The target is a DUF4390 domain-containing protein from a Gammaproteobacteria bacterium.

Target sequence: MRYFVAFRYLLLSLSLVVSTGQAKTYISAVSTDKVQQTLQVNVKSHIELPEAVREAIHNGITLVFSYQFEIKKQRWYPTKSLATIRKNYHLSYSRMTEKYQIENPITFERETFNRLSSAVVAMQQLNDFPLILTSQLPKTPLTLAVRFRLTAENLPSYVRLERLFSDAWEADSKWSNWPIQLSEP

Starting nanobody, numbered sequentially along the chain: QVKLEESGGGSVQTGGSLRLTCAASGRNSVFLFMGWFRQAPGKEREFVSGIYWATGYTGYADSVKGRFTISRDNAKNTVDLQMNSLKPEDTAIYYCAAGNSDGSIYKEEKYDYWGQGTQVTVSS

Here is the predicted structure of the unmutated complex.
């Protein structure tokens, strides 16, 4: 009787040991606003760059990161995208200045950073990004799918092939889905 | 599906001006950017100018910067290309194009819809 009760507590204590893994890169929050005629988005993320990616940047390779957005009709089943939009970041390191740089390839605006970690933090917050004119969208319920990724642009061919068989270059988030509301005014 | 119709092509003398217009139509048409490409005889089609629809940001080929201006009218779903100080080198068929997926206005392969083209001829 006494040994049976002690055995039960031992089994319960062993069952409380749980190992958990965390996603390396993920989208944590998304909101949308209608400003005049434009649907804008705000994104918060957590971005972890693996060592291979950090070394490539520090060695002078310009890498292209993007937020990718898909606008879809809200359905219980998967639907075709109405529009696919991206916000691109060109991240590089200059040995001459010893600074990291993020460039917007559309506006050519640049921001410099003393540390790679600061550049990563800057990409983790996207504010007031224009997606599309609301007049171009149907007045049905819509979903915004969002992910962050390291694109294949500027990657050597052996790296693009290696990504198929290894997570050494994995900096991508999963897709996440967020509701869009267009019923304003 | 987006349908594109160009107008405003024609012949002018060197130093002249032309204005091209492209009208986008179609039920449930969605596009993110529009642009102009051109193809001279014996040459490959090349980028001329483009505009991102939501923001109004524009881009130009180096050969036309300062002479050509692209503009949009959101209400009419039209894009215009004002071409000033025309040169014989500008002689080409001009194509309107639109893209409805992620892409750069500069890259031809990112455009999903194309007009039939309009001839522009600049005589010396």
């Amino acid at each position: 009787m006494r040994y049976f009760v002690a055995f039960r507590y031992l089994l319960l204590s062993l069952s409380l040991v749980v190992s958990t893994g965390q996603a390396k890169t993920y989208i944590s929050a998304v909101s949308t606003d209608k400003v005049q005629q434009t649907l804008q988005v705000n994104v918060k993320s957590h971005i972890e760059l693996p060592e291979a990616v950090r070394e490539a940047i520090h060695n002078g390779i310009t890498l292209v990161f993007s937020y990718q957005f898909e606008i879809k009709k809200q359905r219980w089943y998967p639907t075709k995208s109405l529009a696919t939009i991206r916000k691109n970041y060109h991240l590089s390191y200059s040995r001459m200045t010893e600074k990291y740089q993020i460039e917007n390839p559309i506006t050519f605006e640049r921001e410099t950073f003393n540390r790679l970690s600061s550049a990563v933090v800057a990409m983790q917050q996207l504010n007031d990004f224009p997606l599309i004119l609301t007049s171009q969208l149907p007045k049905t319920p819509l979903t915004l799918a969002v992910r962050f990724r390291l694109t294949a642009e500027n990657l050597p061919s052996y790296v693009r092939l290696e990504r198929l068989f290894s997570d050494a270059w994995e900096a991508d988030s999963k897709w996440s889905n967020w509701p869009i509301q267009l019923s304003e005014p | 599906q987006v349908k594109l119709e160009e107008s405003g092509g024609g012949s002018v003398q060197t130093g002249g001006s032309l204005r091209l217009t492209c009208a986008a139509s179609g039920r449930n048409s969605v596009f993110l950017f529009m642009g102009w490409f051109r193809q001279a005889p014996g040459k490959e089609r090349e980028f001329v100018s483009g505009i991102y629809w939501a923001t109004g940001y524009t881009g130009y080929a180096d050969s036309v910067k300062g002479r050509f201006t692209i503009s949009r009218d959101n209400a009419k779903n039209t894009v215009d290309l004002q071409m000033n100080s025309l040169k014989p080198e500008d002689t080409a068929i001009y194509y309107c194009a639109a893209g409805n997926s992620d892409g750069s206005i500069y890259k031809e392969e990112k455009y999903d819809y194309w007009g039939q083209g309009t001839q522009v001829t600049v005589s010396s």

All structures and binding effects here are predicted by computation rather than measured in a laboratory.

Is W53->V, in the binder's CDR2, likely to improve, impair or maintain binding? It is predicted to maintain it. Valine rests against target L133 as tryptophan does, suggesting that this hydrophobic contact needs no large ring. The starting design remains the parent, the best so far, on which changes are made.

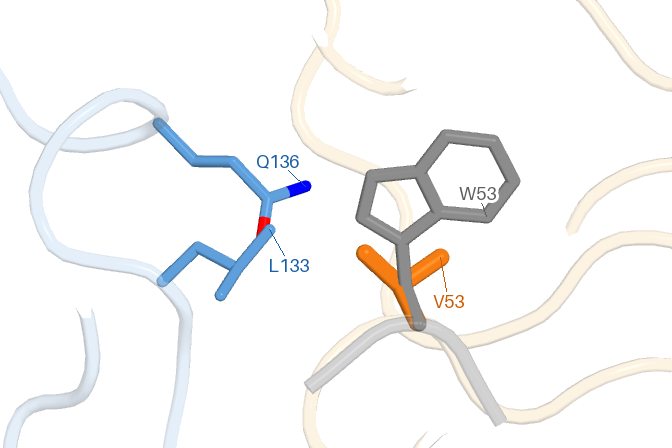
W53->V beside target L133 and Q136, with the old side chain gray, the new one orange and target residues blue. Only one of the repeated predictions is pictured each time, with dashes for its possible hydrogen bonds; the description keeps to bonds found in a majority of the models.

Is F31->E, in CDR1, an upgrade? No, it is a large predicted downgrade and is dropped. The F31 backbone hydrogen-bonds to target Q136, but the glutamate design cannot be placed reliably. A charge may be unwelcome in these largely hydrophobic surroundings.

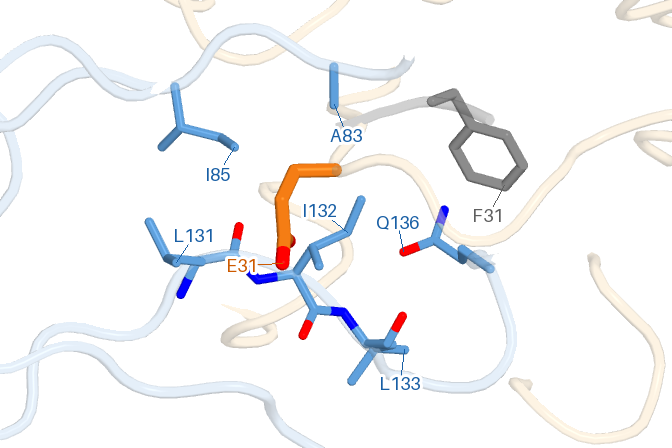
F31->E laid onto the parent's pose, near target I85, I132, L133 and Q136.

Does G103->D, in CDR3, leave binding unchanged? No, predicted binding goes up, and this design becomes the parent. Neither residue touches the target consistently, so contacts do not explain the gain, though attraction to nearby target R86 is plausible.

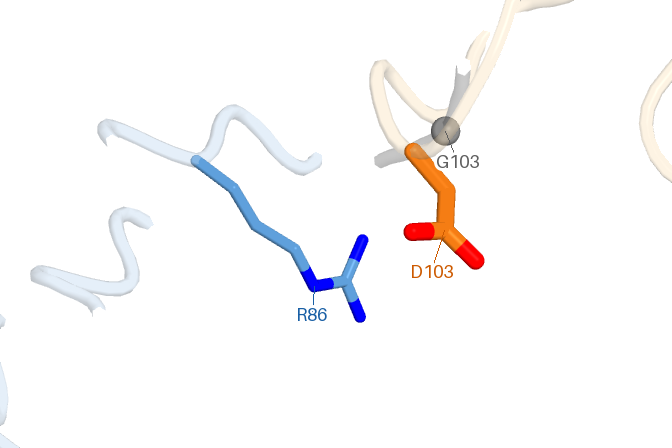
G103->D with target R86.

What should S101->I, in CDR3, do to binding? It is expected to maintain it, and the parent stays. Isoleucine, despite its added bulk, only grazes target T84 and R86, as serine does.

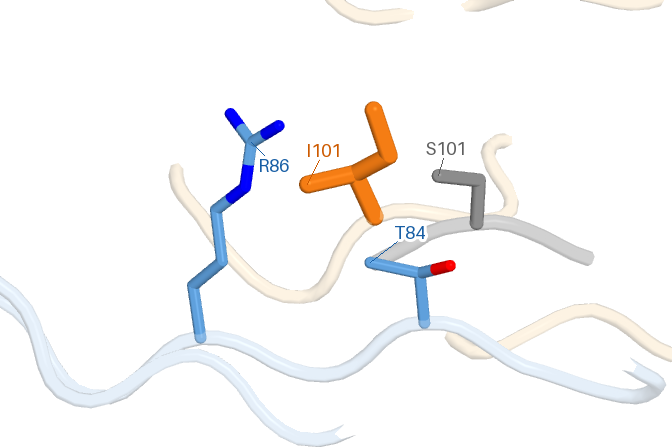
S101->I with target T84 and R86.

Are F31->I and CDR3's D102->I together an upgrade? No, they are more of a predicted sidegrade, and neither is kept. I31 preserves the backbone bond to target Q136, while I102 extends backbone pairing from target T84 to R86. Binder Y106 gains contact with target I106, but binder W53 and N74 leave target L133, perhaps offsetting the gains.

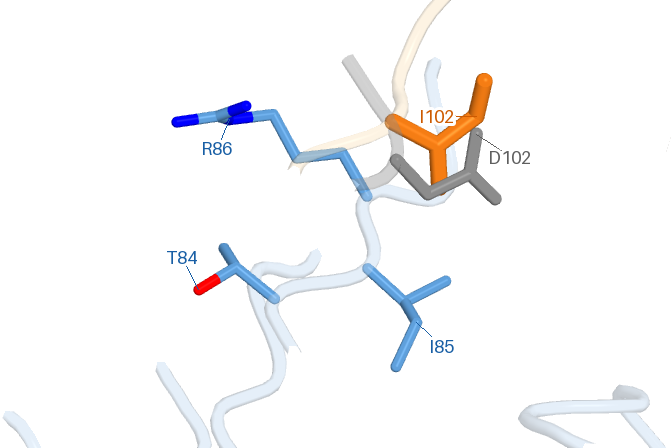
D102->I with target T84, I85 and R86.

Do F31->P and D103->S leave binding unchanged? No, predicted binding falls sharply, and both are discarded. In the parent, F31 bonds to target Q136 and D103 has no lasting partner. The new design has no dependable pose, and this pair alone cannot show which change is responsible.

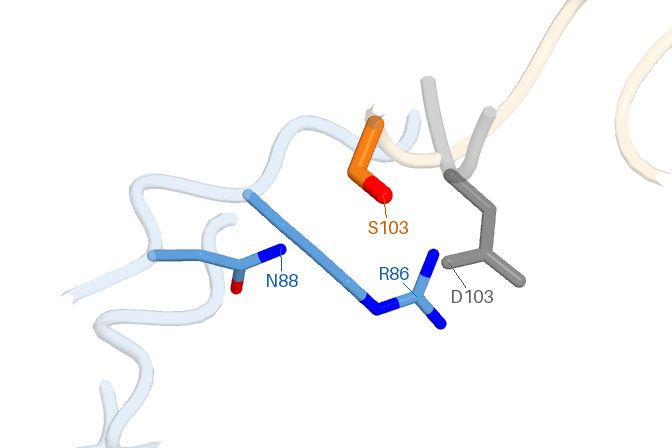
D103->S with target R86 and N88.

Would Y57->R in CDR2, with S101->D, improve, impair or maintain binding? The pair is predicted to impair it severely and is dropped. Y57 lies against target I106 and T107, while S101 only brushes target T84 and R86. Losing the aromatic packing may matter, but no trustworthy pose emerges and neither change is tested alone.

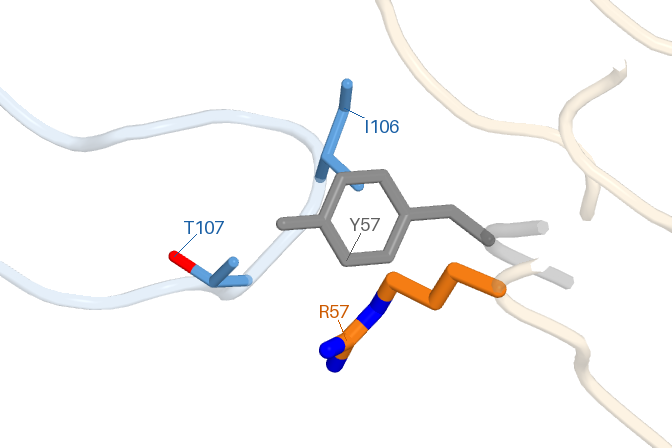
Y57->R with target I106 and T107.

Is D102->Q an upgrade? No, it is modelled as a sidegrade, so the parent stands. Aspartate pairs its backbone with target T84 and leans on I85, whereas glutamine only skims target T84 and R86. The contacts do not explain why this costs so little.

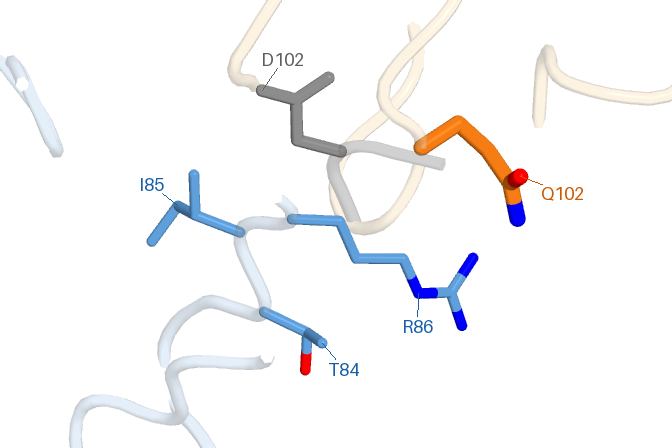
D102->Q with target T84, I85 and R86.

Does F31->P alone leave binding unchanged? No, computed binding drops steeply, and F31 stays. The parent's pose, with its bond to target Q136, gives way to an uncertain placement. Proline restricts the backbone, which this parent may tolerate poorly, and it could account for the earlier loss alongside D103->S.

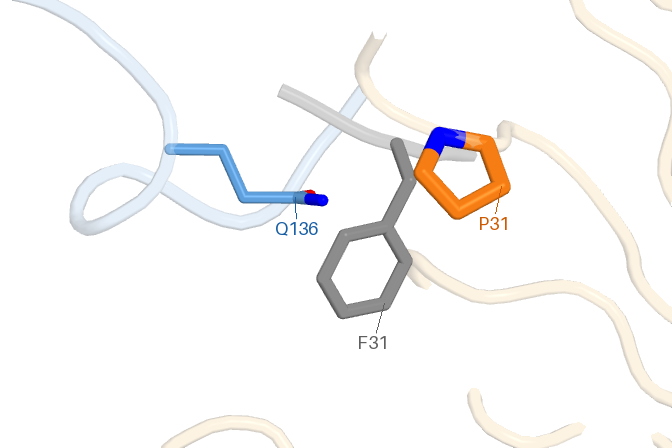
F31->P with target Q136.

What should combining S101->I and D102->Q do to binding? It is predicted to improve it greatly, giving a new parent. I101 now presses on target T84, and Q102 pairs backbone to backbone with target T84 and R86 while touching I85. Binder D103 gains a salt bridge to target R86 and a hydrogen bond to N88. Binder Y106 bonds to the backbone of target I106, although W53 loses its packing against target L133.

Each change alone is about neutral on the same parent, so the gain needs both. Together they may seat CDR3 along the target strand, bringing neighboring side chains within reach of partners.

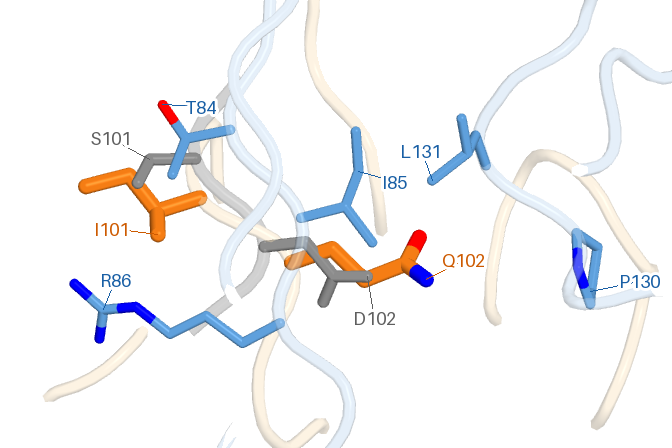
S101->I and D102->Q with target T84, I85, R86, P130 and L131.

Is D103->N an upgrade? No, it is a major predicted downgrade, so aspartate stays. Asparagine is similar in size but neutral, and it trades the salt bridge to target R86 and the bond to N88 for a bond to R86's backbone. Binder Q102 and Y106 also lose their bonds to target R86 and I106, respectively, suggesting that the charge helps anchor the loop.

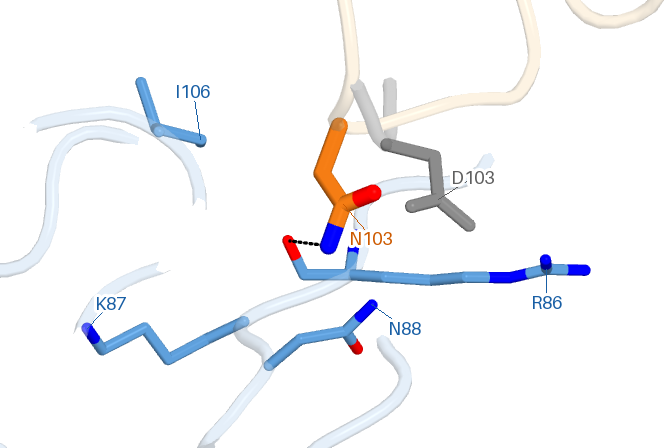
D103->N with target R86, K87, N88 and I106.

Does Y106->S, in the binder's CDR3, leave binding unchanged? No, modelled binding goes far down, and the change is dropped. Tyrosine lies against target I106 and F108 and hydrogen-bonds to the former's backbone. Serine also has a hydroxyl but makes no stable contact, probably because it is too short. Binder D103 loses its bond to target N88 as well.

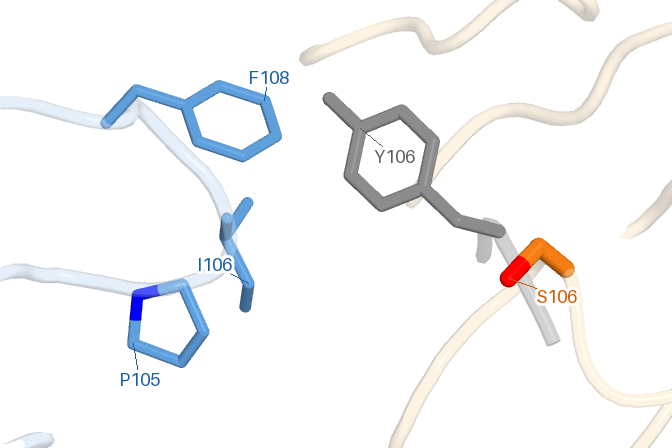
Y106->S with target P105, I106 and F108.

Would Y52->F in CDR2, with Y106->I, improve, impair or maintain binding? They are expected to impair it heavily, and neither is kept. Both tyrosines contact target I106 in the parent, and without them no reliable pose is found. Hydrophobicity alone seems insufficient here, though the two effects cannot be separated.

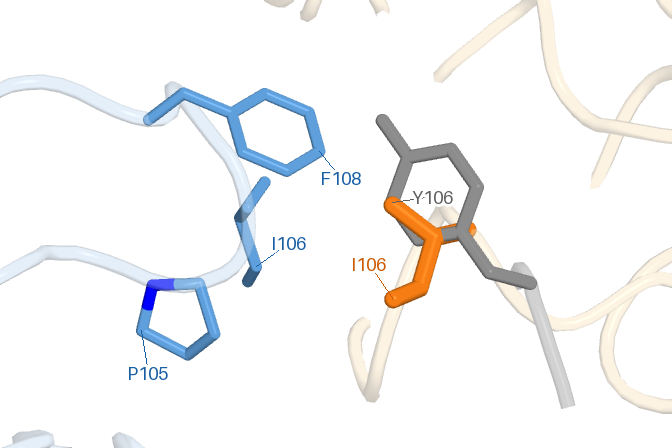
Binder Y106->I with target P105, I106 and F108.

Is the CDR3 pair N100->Q and Y106->L an upgrade? No, it is a steep predicted downgrade, and the parent stands. Position 100 hardly reaches target T84 either way, while leucine loses tyrosine's hold on target I106 and F108. The Q102 bond to target R86 and the D103 bond to target N88 also disappear. This fits a need for tyrosine's ring and hydroxyl together, although N100->Q may contribute.

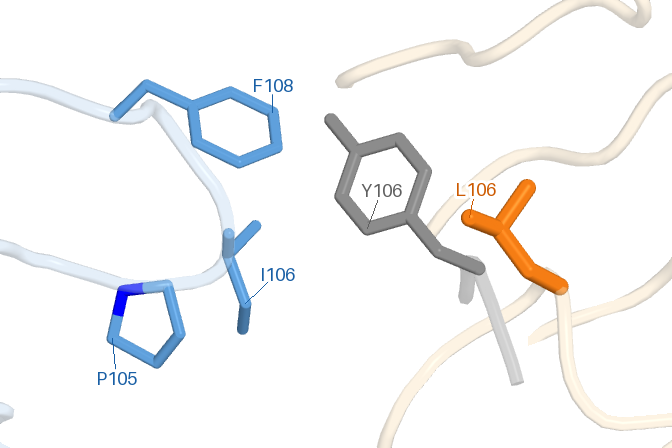
Y106->L with target P105, I106 and F108.

Do L32->Y in CDR1 and W53->Q leave binding unchanged? No, predicted binding falls a long way, and both are discarded. L32 nestles against target A83, I85 and I132. Tyrosine keeps target I85 but reaches F129, L131 and the P130 backbone, while position 53 stays marginal. The pose shifts, breaking contacts with target T84 and Q136 and putting binder D103 near the like-charged target E153. The larger ring may push the binder out of register, but its effect is not isolated.

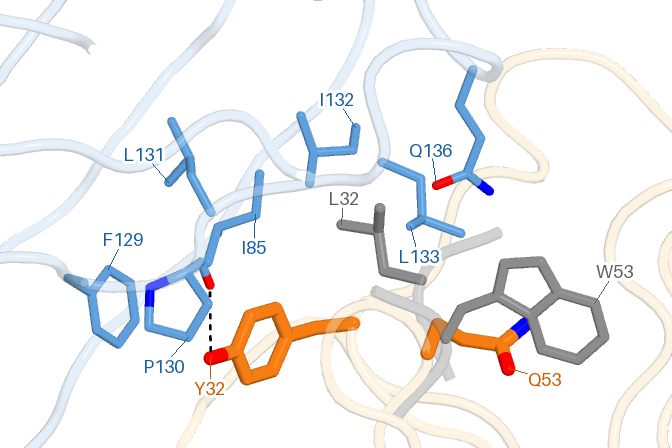
L32->Y and W53->Q with target I85, F129, P130, L131, I132 and L133.

What should Q102->V do to binding? It is predicted to impair it greatly, so glutamine stays. Valine retains the backbone bonds to target T84 and R86 and the packing against I85, yet binder Y106 lets go of target I106. That loss may be the cost, but the local contacts do not explain why it happens.

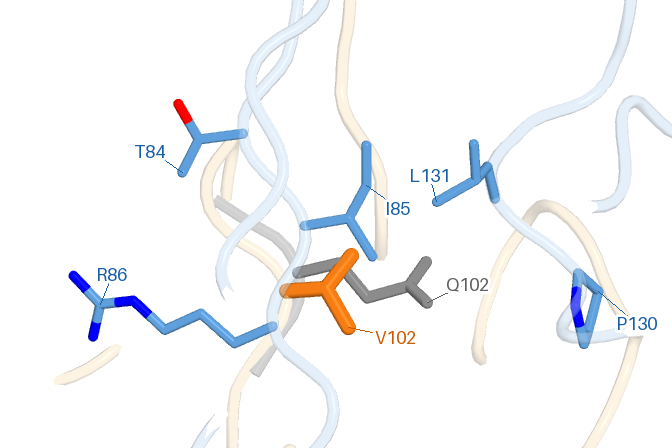
Q102->V with target T84, I85 and R86.

Is F31->P, with S104->N in CDR3, an upgrade? Yes, it is a predicted upgrade, and both are kept. P31 retains the backbone bond to target Q136, and N104 settles against target I106, where serine has no consistent contact. I101 adds packing against target R86, while L32 loses target I85. Proline's earlier penalty therefore seems to depend on context: a better anchored CDR3 may accommodate it. Neither change can be credited alone.

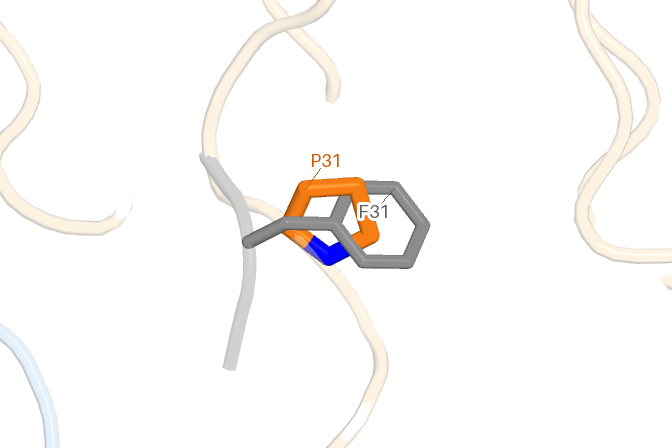
F31->P, with no target residue close enough to be drawn.

This design is the best overall, with far better predicted binding than the start. It carries F31->P, S101->I, D102->Q, G103->D and S104->N.

Final sequence: QVKLEESGGGSVQTGGSLRLTCAASGRNSVPLFMGWFRQAPGKEREFVSGIYWATGYTGYADSVKGRFTISRDNAKNTVDLQMNSLKPEDTAIYYCAAGNIQDNIYKEEKYDYWGQGTQVTVSS

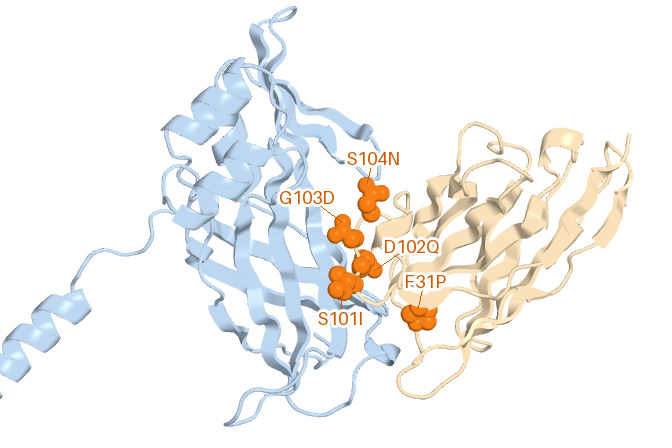
The final complex, with the target pale blue, the binder pale orange and side chains that differ from the start as orange spheres.

The predictions favor a binder whose CDR3 pairs its backbone with the target strand at T84 and R86. That works best with isoleucine at binder position 101 and glutamine at 102 together, a negative charge at 103 facing target R86 and N88, and tyrosine at 106 reaching target I106 and F108. Around this core, binder Y52, Y57 and N104 cover target I106, the aliphatic L32 meets target A83 and I132, and the backbone at 31 bonds to target Q136. A large ring at 53 appears dispensable.

The predictions disfavor neutralizing binder D103 once it is engaged, small or aliphatic replacements for Y106, valine at 102 and glutamate at 31. Tyrosine at 32 and arginine at 57 are suspect, though seen only in pairs. Proline at 31 is favored only alongside the remodelled CDR3, so a change is best judged in the company it will keep.